# Questions about a minibinder for a single-stranded DNA-binding protein

The starting design is a 94-residue minibinder set against the single-stranded DNA-binding protein of Bifidobacterium pseudocatenulatum.

Target sequence: MRIEASGYAGGPAEHDGGKPTLSIGVNQGYWSKTENKWVDQGTVWLRITPRTPKAQKELDYARRGSIVHVTGELTIRTYERRDGGKGVSYDVYADSVSYGHAQTNEPTMKGSSSC

Starting binder: DTYRVEFGDEDGDTFIRFYIDFSAETLRALRKASDDELFELFASALRSNFREESDEDDDEIDEEAIDAFAQLLIAMFRAADDSDSAYVRIERAA

The two are predicted to dock like this:
Amino acid sequence: MRIEASGYAGGPAEHDGGKPTLSIGVNQGYWSKTENKWVDQGTVWLRITPRTPKAQKELDYARRGSIVHVTGELTIRTYERRDGGKGVSYDVYADSVSYGHAQTNEPTMKGSSSC
Amino acid sequence: DTYRVEFGDEDGDTFIRFYIDFSAETLRALRKASDDELFELFASALRSNFREESDEDDDEIDEEAIDAFAQLLIAMFRAADDSDSAYVRIERAA
């Protein structure tokens, strides 16, 4: 199932298990014509893993609050939380990772990015 | 016949777009669906999309996750009817 999204990174990518993993949040709000007010529907959290070496390298640029644009394949799963409840995970295997307009020019370190 | 349906919402600097394949029969049913029927139609479409992407193991279909995703699609479908930023677009599948 295809997905395209742009969201706010919750922090830098985590490298648990060798591959970087990034969480991005997408706000679900809209202006209601019927109620003439803003309707806040919460945030959808996407868990991003790279499907290509290019996407893997790009994930390491993320900082908390970066606007991250991704395209890829979506899967969903539930998991058992420690409190005994059920959580839902939206997992994206990203083909492409790029950064939105709120990000200034990427800092270019001499020769490569970190990681 | 299969149609690709884009569920989209754009809010300032962020957006989300889901591309979900629907049968022509399911799309016809969506036009006149009640709220209860809408949930079942979206859940059915999601099961089909995940079953075609997996290796036929029914234990890999997470029904609680399907239910959660179907609720998100309902919210986006209703937002599309009540805002300029959310939308549902239908295209013929490639």

The binder's second strand pairs with the target's first, with Phe15, Arg17 and Tyr19 making backbone hydrogen bonds to target Ser6, Glu4 and Arg2. Its third helix lies across target Leu74, Ile76, Val88 and Tyr90, and ends beside target Tyr30 to Thr34.

Every structure and binding outcome here is predicted, not measured. Each step makes substitutions in the binder and compares the result with the reference, the best design so far.

## F18L/I61D

Does F18L/I61D outperform the reference in predicted binding?

No, it falls far short, and no reliable bound arrangement emerges. In the reference, binder Phe18 rests against target Ile3 and Leu74, while loop residue Ile61 has no lasting contact. Leucine may underfill that hydrophobic spot, but the new charge at 61 could also contribute.

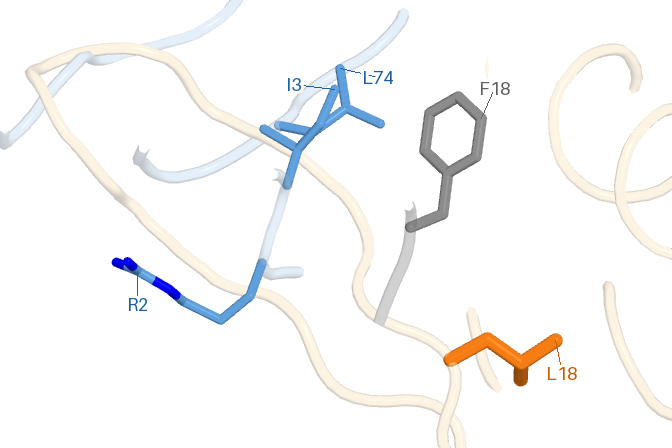
F18L laid onto the earlier pose near target Ile3 and Leu74, with the old side chain gray, the new one orange and target residues blue. Dashes in these pictures mark polar contacts in a single prediction; only those that persist from model to model count as bonds in the text.

## F69M/D82G

Briefly, what does F69M/D82G do to predicted binding?

It impairs it. In the binder's third helix, Met69 keeps phenylalanine's contacts with target Met1, Leu74 and Ile76 but misses Tyr90. Gly82 gives up all of aspartate's hydrogen bonds to target Ser32, Lys33 and Thr34. Either loss could account for the drop.

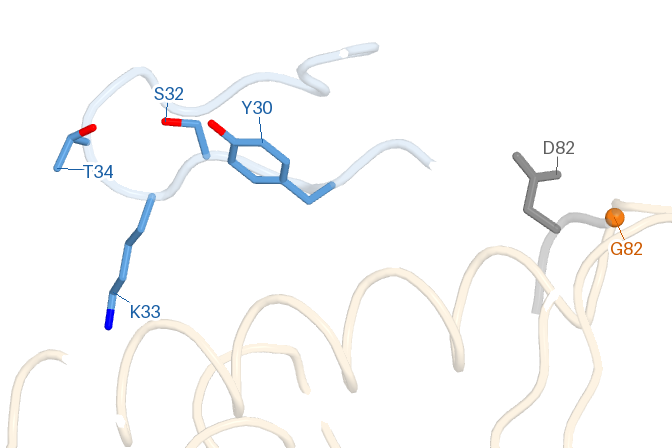
D82G beside target Tyr30, Ser32, Lys33 and Thr34.

## F15Y/F69W

True or false: F15Y/F69W is expected to outperform the reference.

False; it does far worse, with no dependable placement on the target. Binder Phe15 originally covers target Glu4 to Ser6 and His69, and binder Phe69 fills a hydrophobic patch. Both replacements are larger, so crowding is plausible.

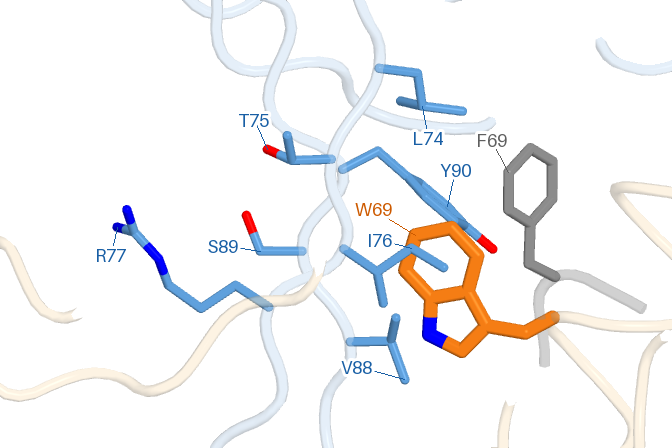
F69W among target Leu74, Ile76, Val88 and Tyr90.

## Y19E/A65S

Do the predictions argue against Y19E/A65S?

Yes, modelled binding drops. Binder Glu19 only grazes target Arg2, losing tyrosine's backbone pairing despite the attractive charge. Ser65, in the third helix, gains a hydrogen bond to the backbone of target Ile76 but leaves Arg77. The new bond apparently cannot offset the losses.

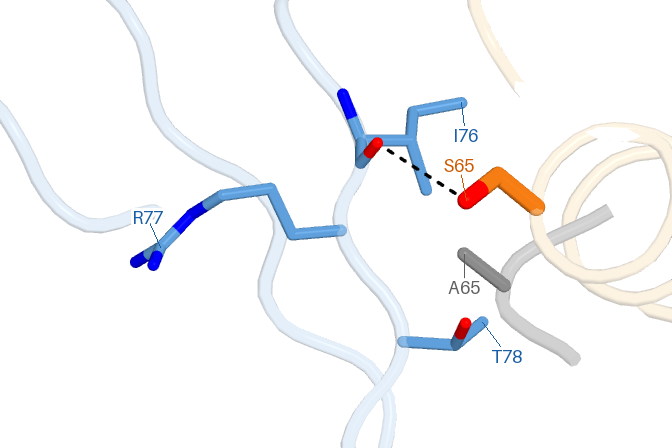
A65S beside target Ile76, Arg77 and Thr78.

## I16L/Y19F/S83A

Is it correct that I16L/Y19F/S83A beats the reference in predicted binding?

No, it is on par, so the reference stays. Binder Leu16 keeps target Val26 and trades Ile3, Ala5 and Leu46 for Val44. Phe19 preserves the pairing with target Arg2 and adds contact with Glu4, while Ala83 still meets target Tyr30. These conservative exchanges seem tolerated.

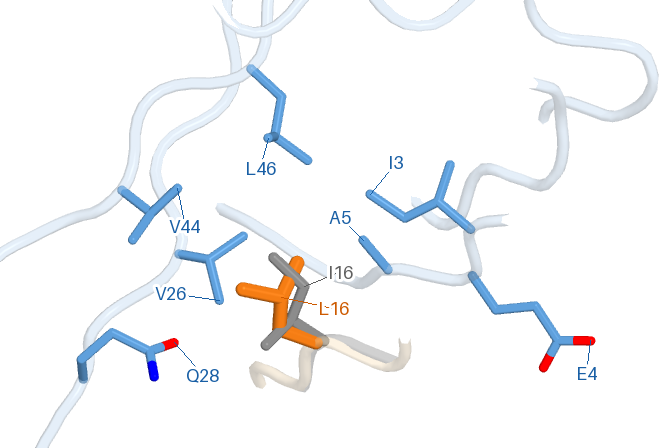
I16L among target Ile3, Val26, Val44 and Leu46.

## L46M/A68Q/A79D

How does L46M/A68Q/A79D affect predicted binding?

It weakens it. Binder position 46, in the second helix, loses target Met1. In the third helix, Gln68 hardly reaches target Val88, where alanine sat closely, and Asp79 brings a charge against target Tyr30. Polar groups may suit these surfaces poorly, though no substitution is isolated.

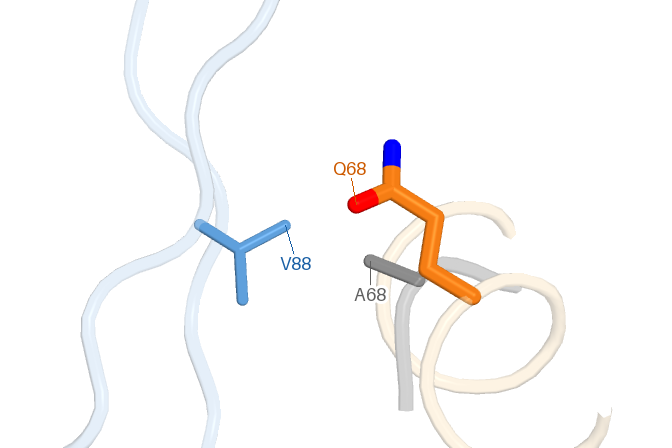
A68Q next to target Val88.

## F50Y/E53D

True or false: F50Y/E53D would come out ahead in modelled binding.

False, the two tie. Binder Tyr50, in the second helix, stays on target Met1 and exchanges packing against Thr75 and Ile76 for a hydrogen bond to the Ile76 backbone. Loop residue Asp53, like glutamate, bonds to the backbone of target Met1 and holds a negative charge near target Glu73.

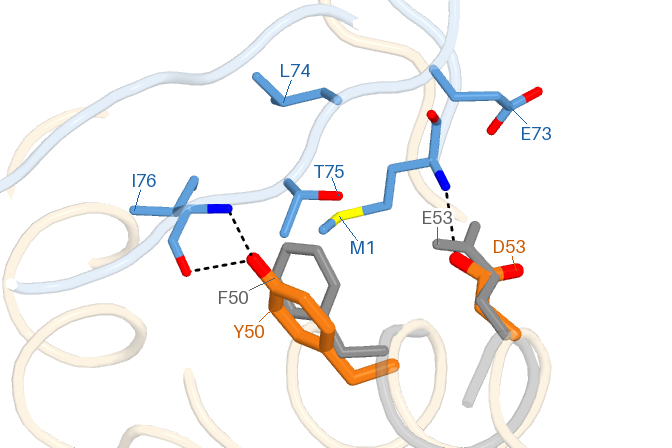
F50Y and E53D near target Met1, Glu73 and Ile76.

## D9A/R17N/S85L

Should D9A/R17N/S85L be avoided?

Yes, predicted binding falls. Binder Asn17 keeps its backbone pairing with target Glu4 but loses arginine's packing and salt bridge there. Ala9 and Leu85 give up only glancing contacts, with target Gln28 and Gly29 and with Tyr30 respectively, so the missing charge pair is the likeliest cause.

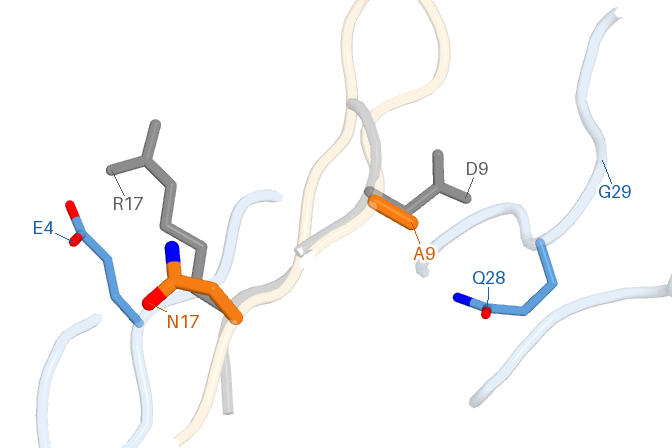
R17N and D9A with target Glu4, Gln28 and Gly29.

## D11H/R17Y/S83E

Is D11H/R17Y/S83E predicted to outperform the reference?

No, it underperforms. Binder His11 and Glu83 retain their contacts with target Trp38 and Tyr30. Tyr17 lies against target Glu4 but cannot form a salt bridge, again suggesting that charge matters there. Binder Asp82 also loses bonds to target Ser32 and Lys33, which offers a second explanation.

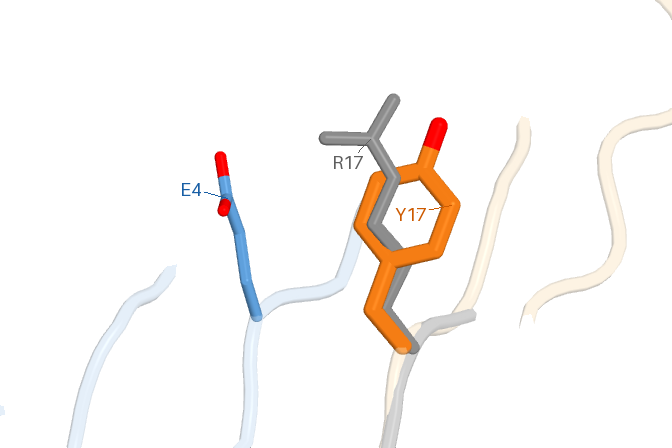
R17Y beside target Glu4.

## I20Y/E53H/I66Y

In short, what is the predicted effect of I20Y/E53H/I66Y?

Binding is severely impaired, and the binder finds no convincing position. In the reference, binder Ile20 and Glu53 touch target Met1, and Ile66 brushes target Ile76. Three new rings might crowd this corner or disturb the binder's fold, but no contacts are available to decide.

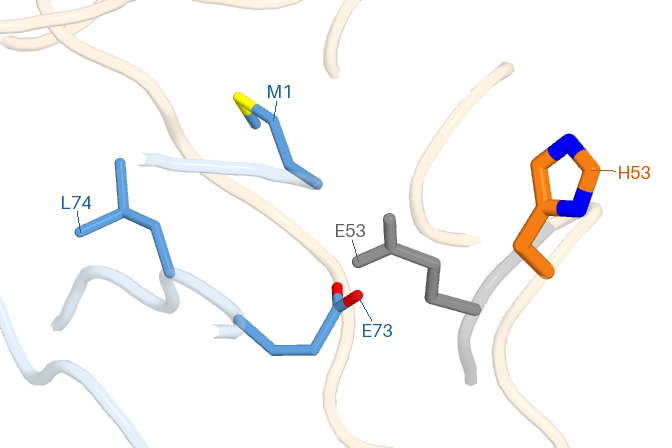
E53H laid onto the earlier pose near target Met1 and Glu73.

## R17Q/E53P/F69L

True or false: R17Q/E53P/F69L should bind better in the model.

False, it does worse. Binder Gln17 loses the salt bridge to target Glu4, and Pro53 lets go of target Met1. Leu69 reaches target Met1 and Ile76 but not Leu74 or Tyr90, suggesting that it covers too little of the patch. All three may contribute.

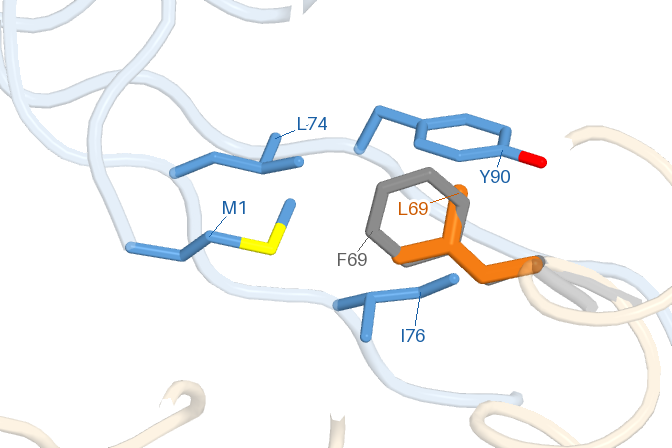
F69L among target Met1, Leu74, Ile76 and Tyr90.

## D9L/E53R

Do the predictions argue against D9L/E53R?

No, it boosts modelled binding and becomes the reference. Binder Arg53 gives up the hydrogen bond to target Met1 but forms a salt bridge with Glu73, despite lying near target Arg51. Leu9, on the first strand, settles against target Gln28, which aspartate only skimmed. Turning repulsion into attraction is an appealing explanation, though either substitution may carry the gain.

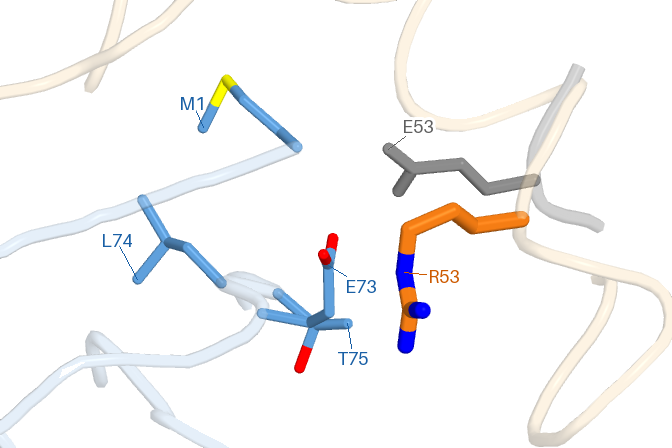
E53R beside target Met1 and Glu73.

## Y19F/S54R

Does Y19F/S54R improve on the reference in predicted binding?

No, it performs about the same and is not kept. In this reference, binder Tyr19 also hydrogen-bonds to target Glu4. Phenylalanine replaces that bond with packing and stays paired with target Arg2, so the hydroxyl looks dispensable. Binder loop position 54 has no lasting target contact with either side chain.

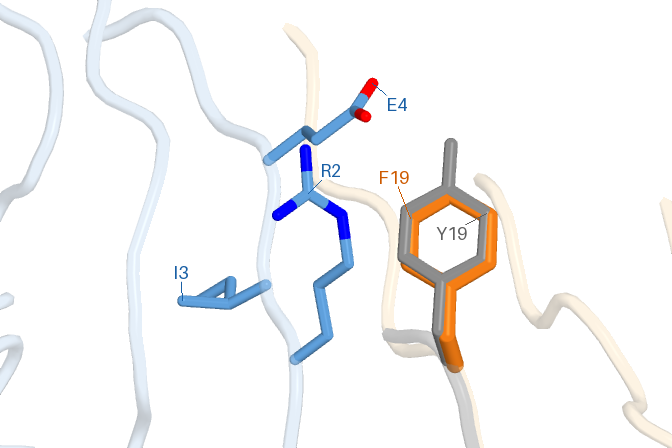
Y19F beside target Arg2, Ile3 and Glu4.

## F15Y/A65F/F69I

Briefly, what does F15Y/A65F/F69I do to predicted binding?

It impairs it heavily. Binder Tyr15 keeps its strand pairing and hydrogen-bonds to target His69. However, Ile69 retains only target Tyr90, Phe65 loses target Arg77, and Asp62 loosens its hold on target Thr78. The third helix may be poorly seated, although Tyr15, present in an earlier large drop, remains suspect.

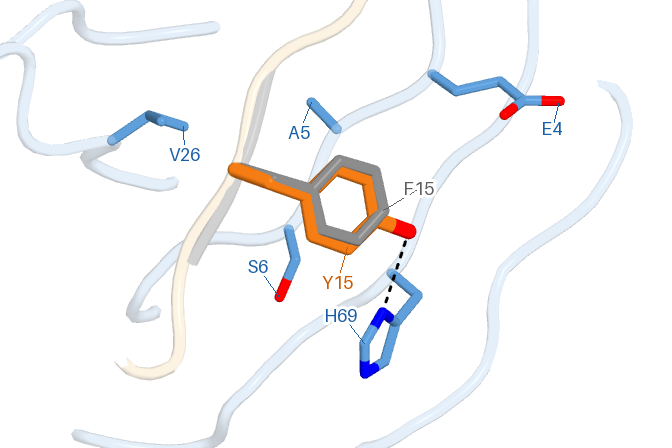
F15Y near target Glu4, Ser6 and His69.

## Y19V/R53S

True or false: Y19V/R53S is predicted to outperform the reference.

False, it underperforms. Binder Val19 keeps the backbone bond to target Arg2 but loses the ring's packing and the bond to Glu4. Ser53 cannot form the salt bridge with target Glu73. Both smaller side chains surrender contacts, so the cost cannot be assigned to one.

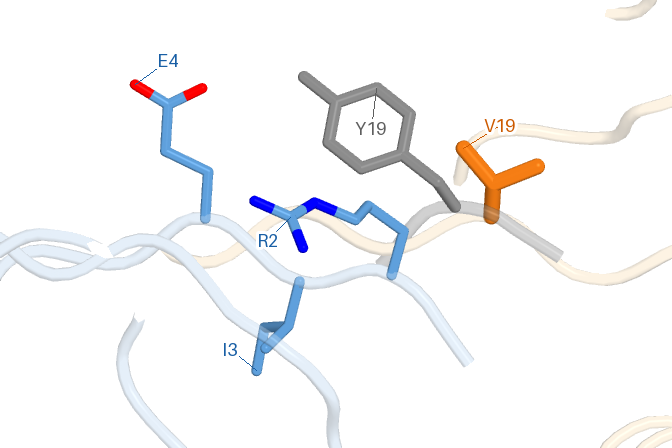
Y19V beside target Arg2, Ile3 and Glu4.

## I16S/F50V

Should I16S/F50V be avoided?

Not necessarily; it is neutral in the prediction, and the reference stands. Binder Ser16 trades contacts with target Ile3, Val26 and Leu46 for a hydrogen bond to Gln28. Val50 leaves target Thr75 and Ile76 and scarcely meets Met1. New hydrogen bonds from binder Asp13 and Thr14, to target Tyr8 and the Asn27 backbone, may compensate.

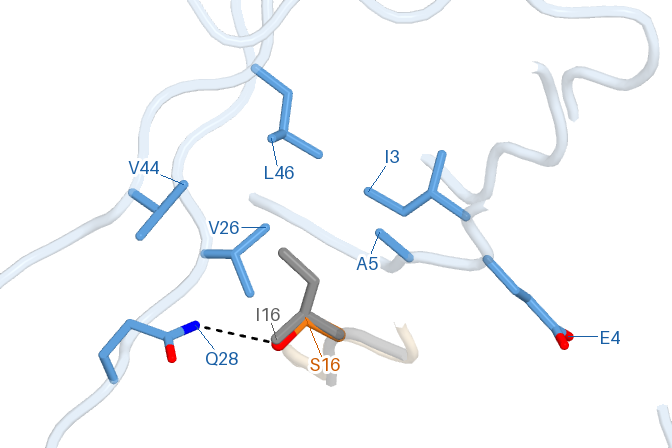
I16S near target Ile3, Val26, Gln28 and Leu46.

## D11Q/Y19F/E64I

Is it correct that D11Q/Y19F/E64I beats the reference in predicted binding?

Yes, and it becomes the new reference. Binder Gln11 stays against target Trp38, now without a charge. Ile64, in the third helix, exchanges a salt bridge with target Lys86 for packing against Thr78, and Ile66 closes onto target Ile76. Phe19 again meets target Arg2 and Glu4. Since Y19F appeared in two ties, the other substitutions are likelier sources of the gain.

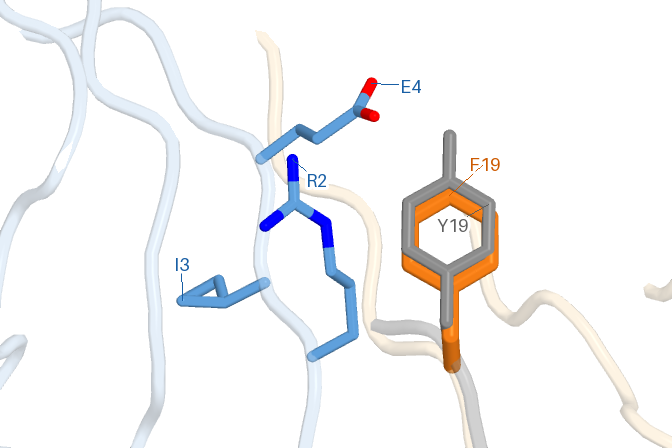
Y19F alongside target Arg2, Ile3 and Glu4.

## D13N/I61D/F69G

How does D13N/I61D/F69G affect predicted binding?

It lowers it. Binder loop residue Asn13 keeps its contacts and adds a hydrogen bond to target Tyr8, while Asp61 makes no lasting contact. Gly69 abandons target Met1, Leu74 and Tyr90 and only brushes Ile76. Emptying that hydrophobic patch probably hurts, though Asp61 may share the cost.

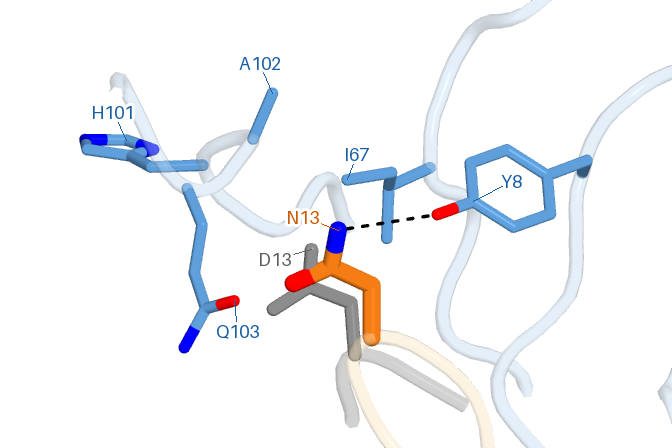
D13N near target Tyr8 and Ile67.

## I61D/A75S

True or false: I61D/A75S would outperform the reference in the model.

False, it falls behind. Binder Asp61 gains contact with target Thr78 and a salt bridge with Lys86, but neighbouring Asp62 loses its packing and hydrogen bonds to Thr78. Ser75, like alanine, only grazes target Gln41. The new salt bridge seems a poor trade for the loop's original hold.

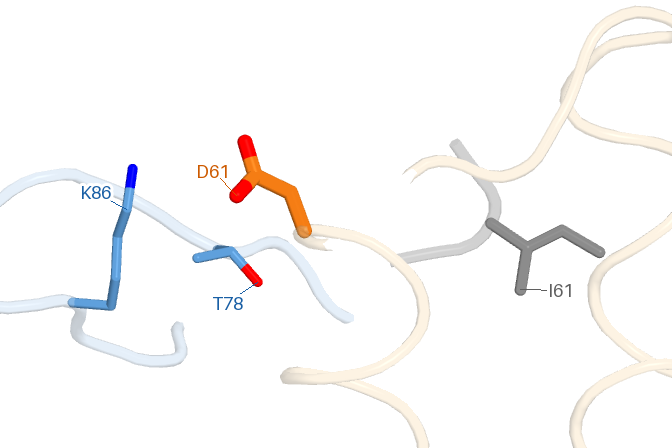
I61D near target Thr78 and Lys86, with the old binder laid onto the new pose.

## What does this target want from a binder?

The best design carries D9L/D11Q/Y19F/E53R/E64I. It is predicted to bind better than the start, with a confidently modelled interface.

Final binder: DTYRVEFGLEQGDTFIRFFIDFSAETLRALRKASDDELFELFASALRSNFRERSDEDDDEIDEIAIDAFAQLLIAMFRAADDSDSAYVRIERAA

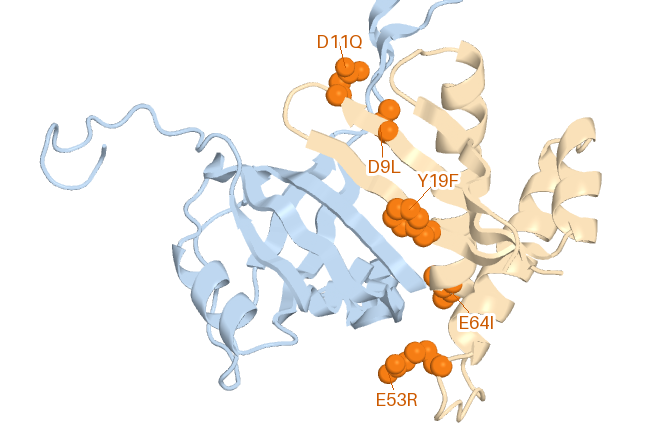
The whole final complex, with the target pale blue, the binder pale orange and side chains that differ from the start as orange spheres.

The predictions favor a binder strand paired with target Arg2, Glu4 and Ser6, carrying phenylalanine at 15 and 18 and an aromatic ring at 19. They favor arginines at binder positions 17 and 53, opposite target Glu4 and Glu73.

Along the third helix, they favor Phe69 against target Met1, Leu74, Ile76 and Tyr90, since every variant replacing it loses ground. Small alanines at 65 and 68 fit beside it, while Asp62 and Asp82 anchor the two ends through hydrogen bonds to target Thr78 and Ser32 to Thr34. Binder Leu9, Gln11 and Ile64 accompany the gains, and positions 16 and 50 appear tolerant.

The predictions discourage aspartate at binder position 61, tyrosine at 15, loss of the positive charge at 17, and added bulk at 20, 65 or 66. Because substitutions always come in groups, each preference is an inference, firmest where several steps agree.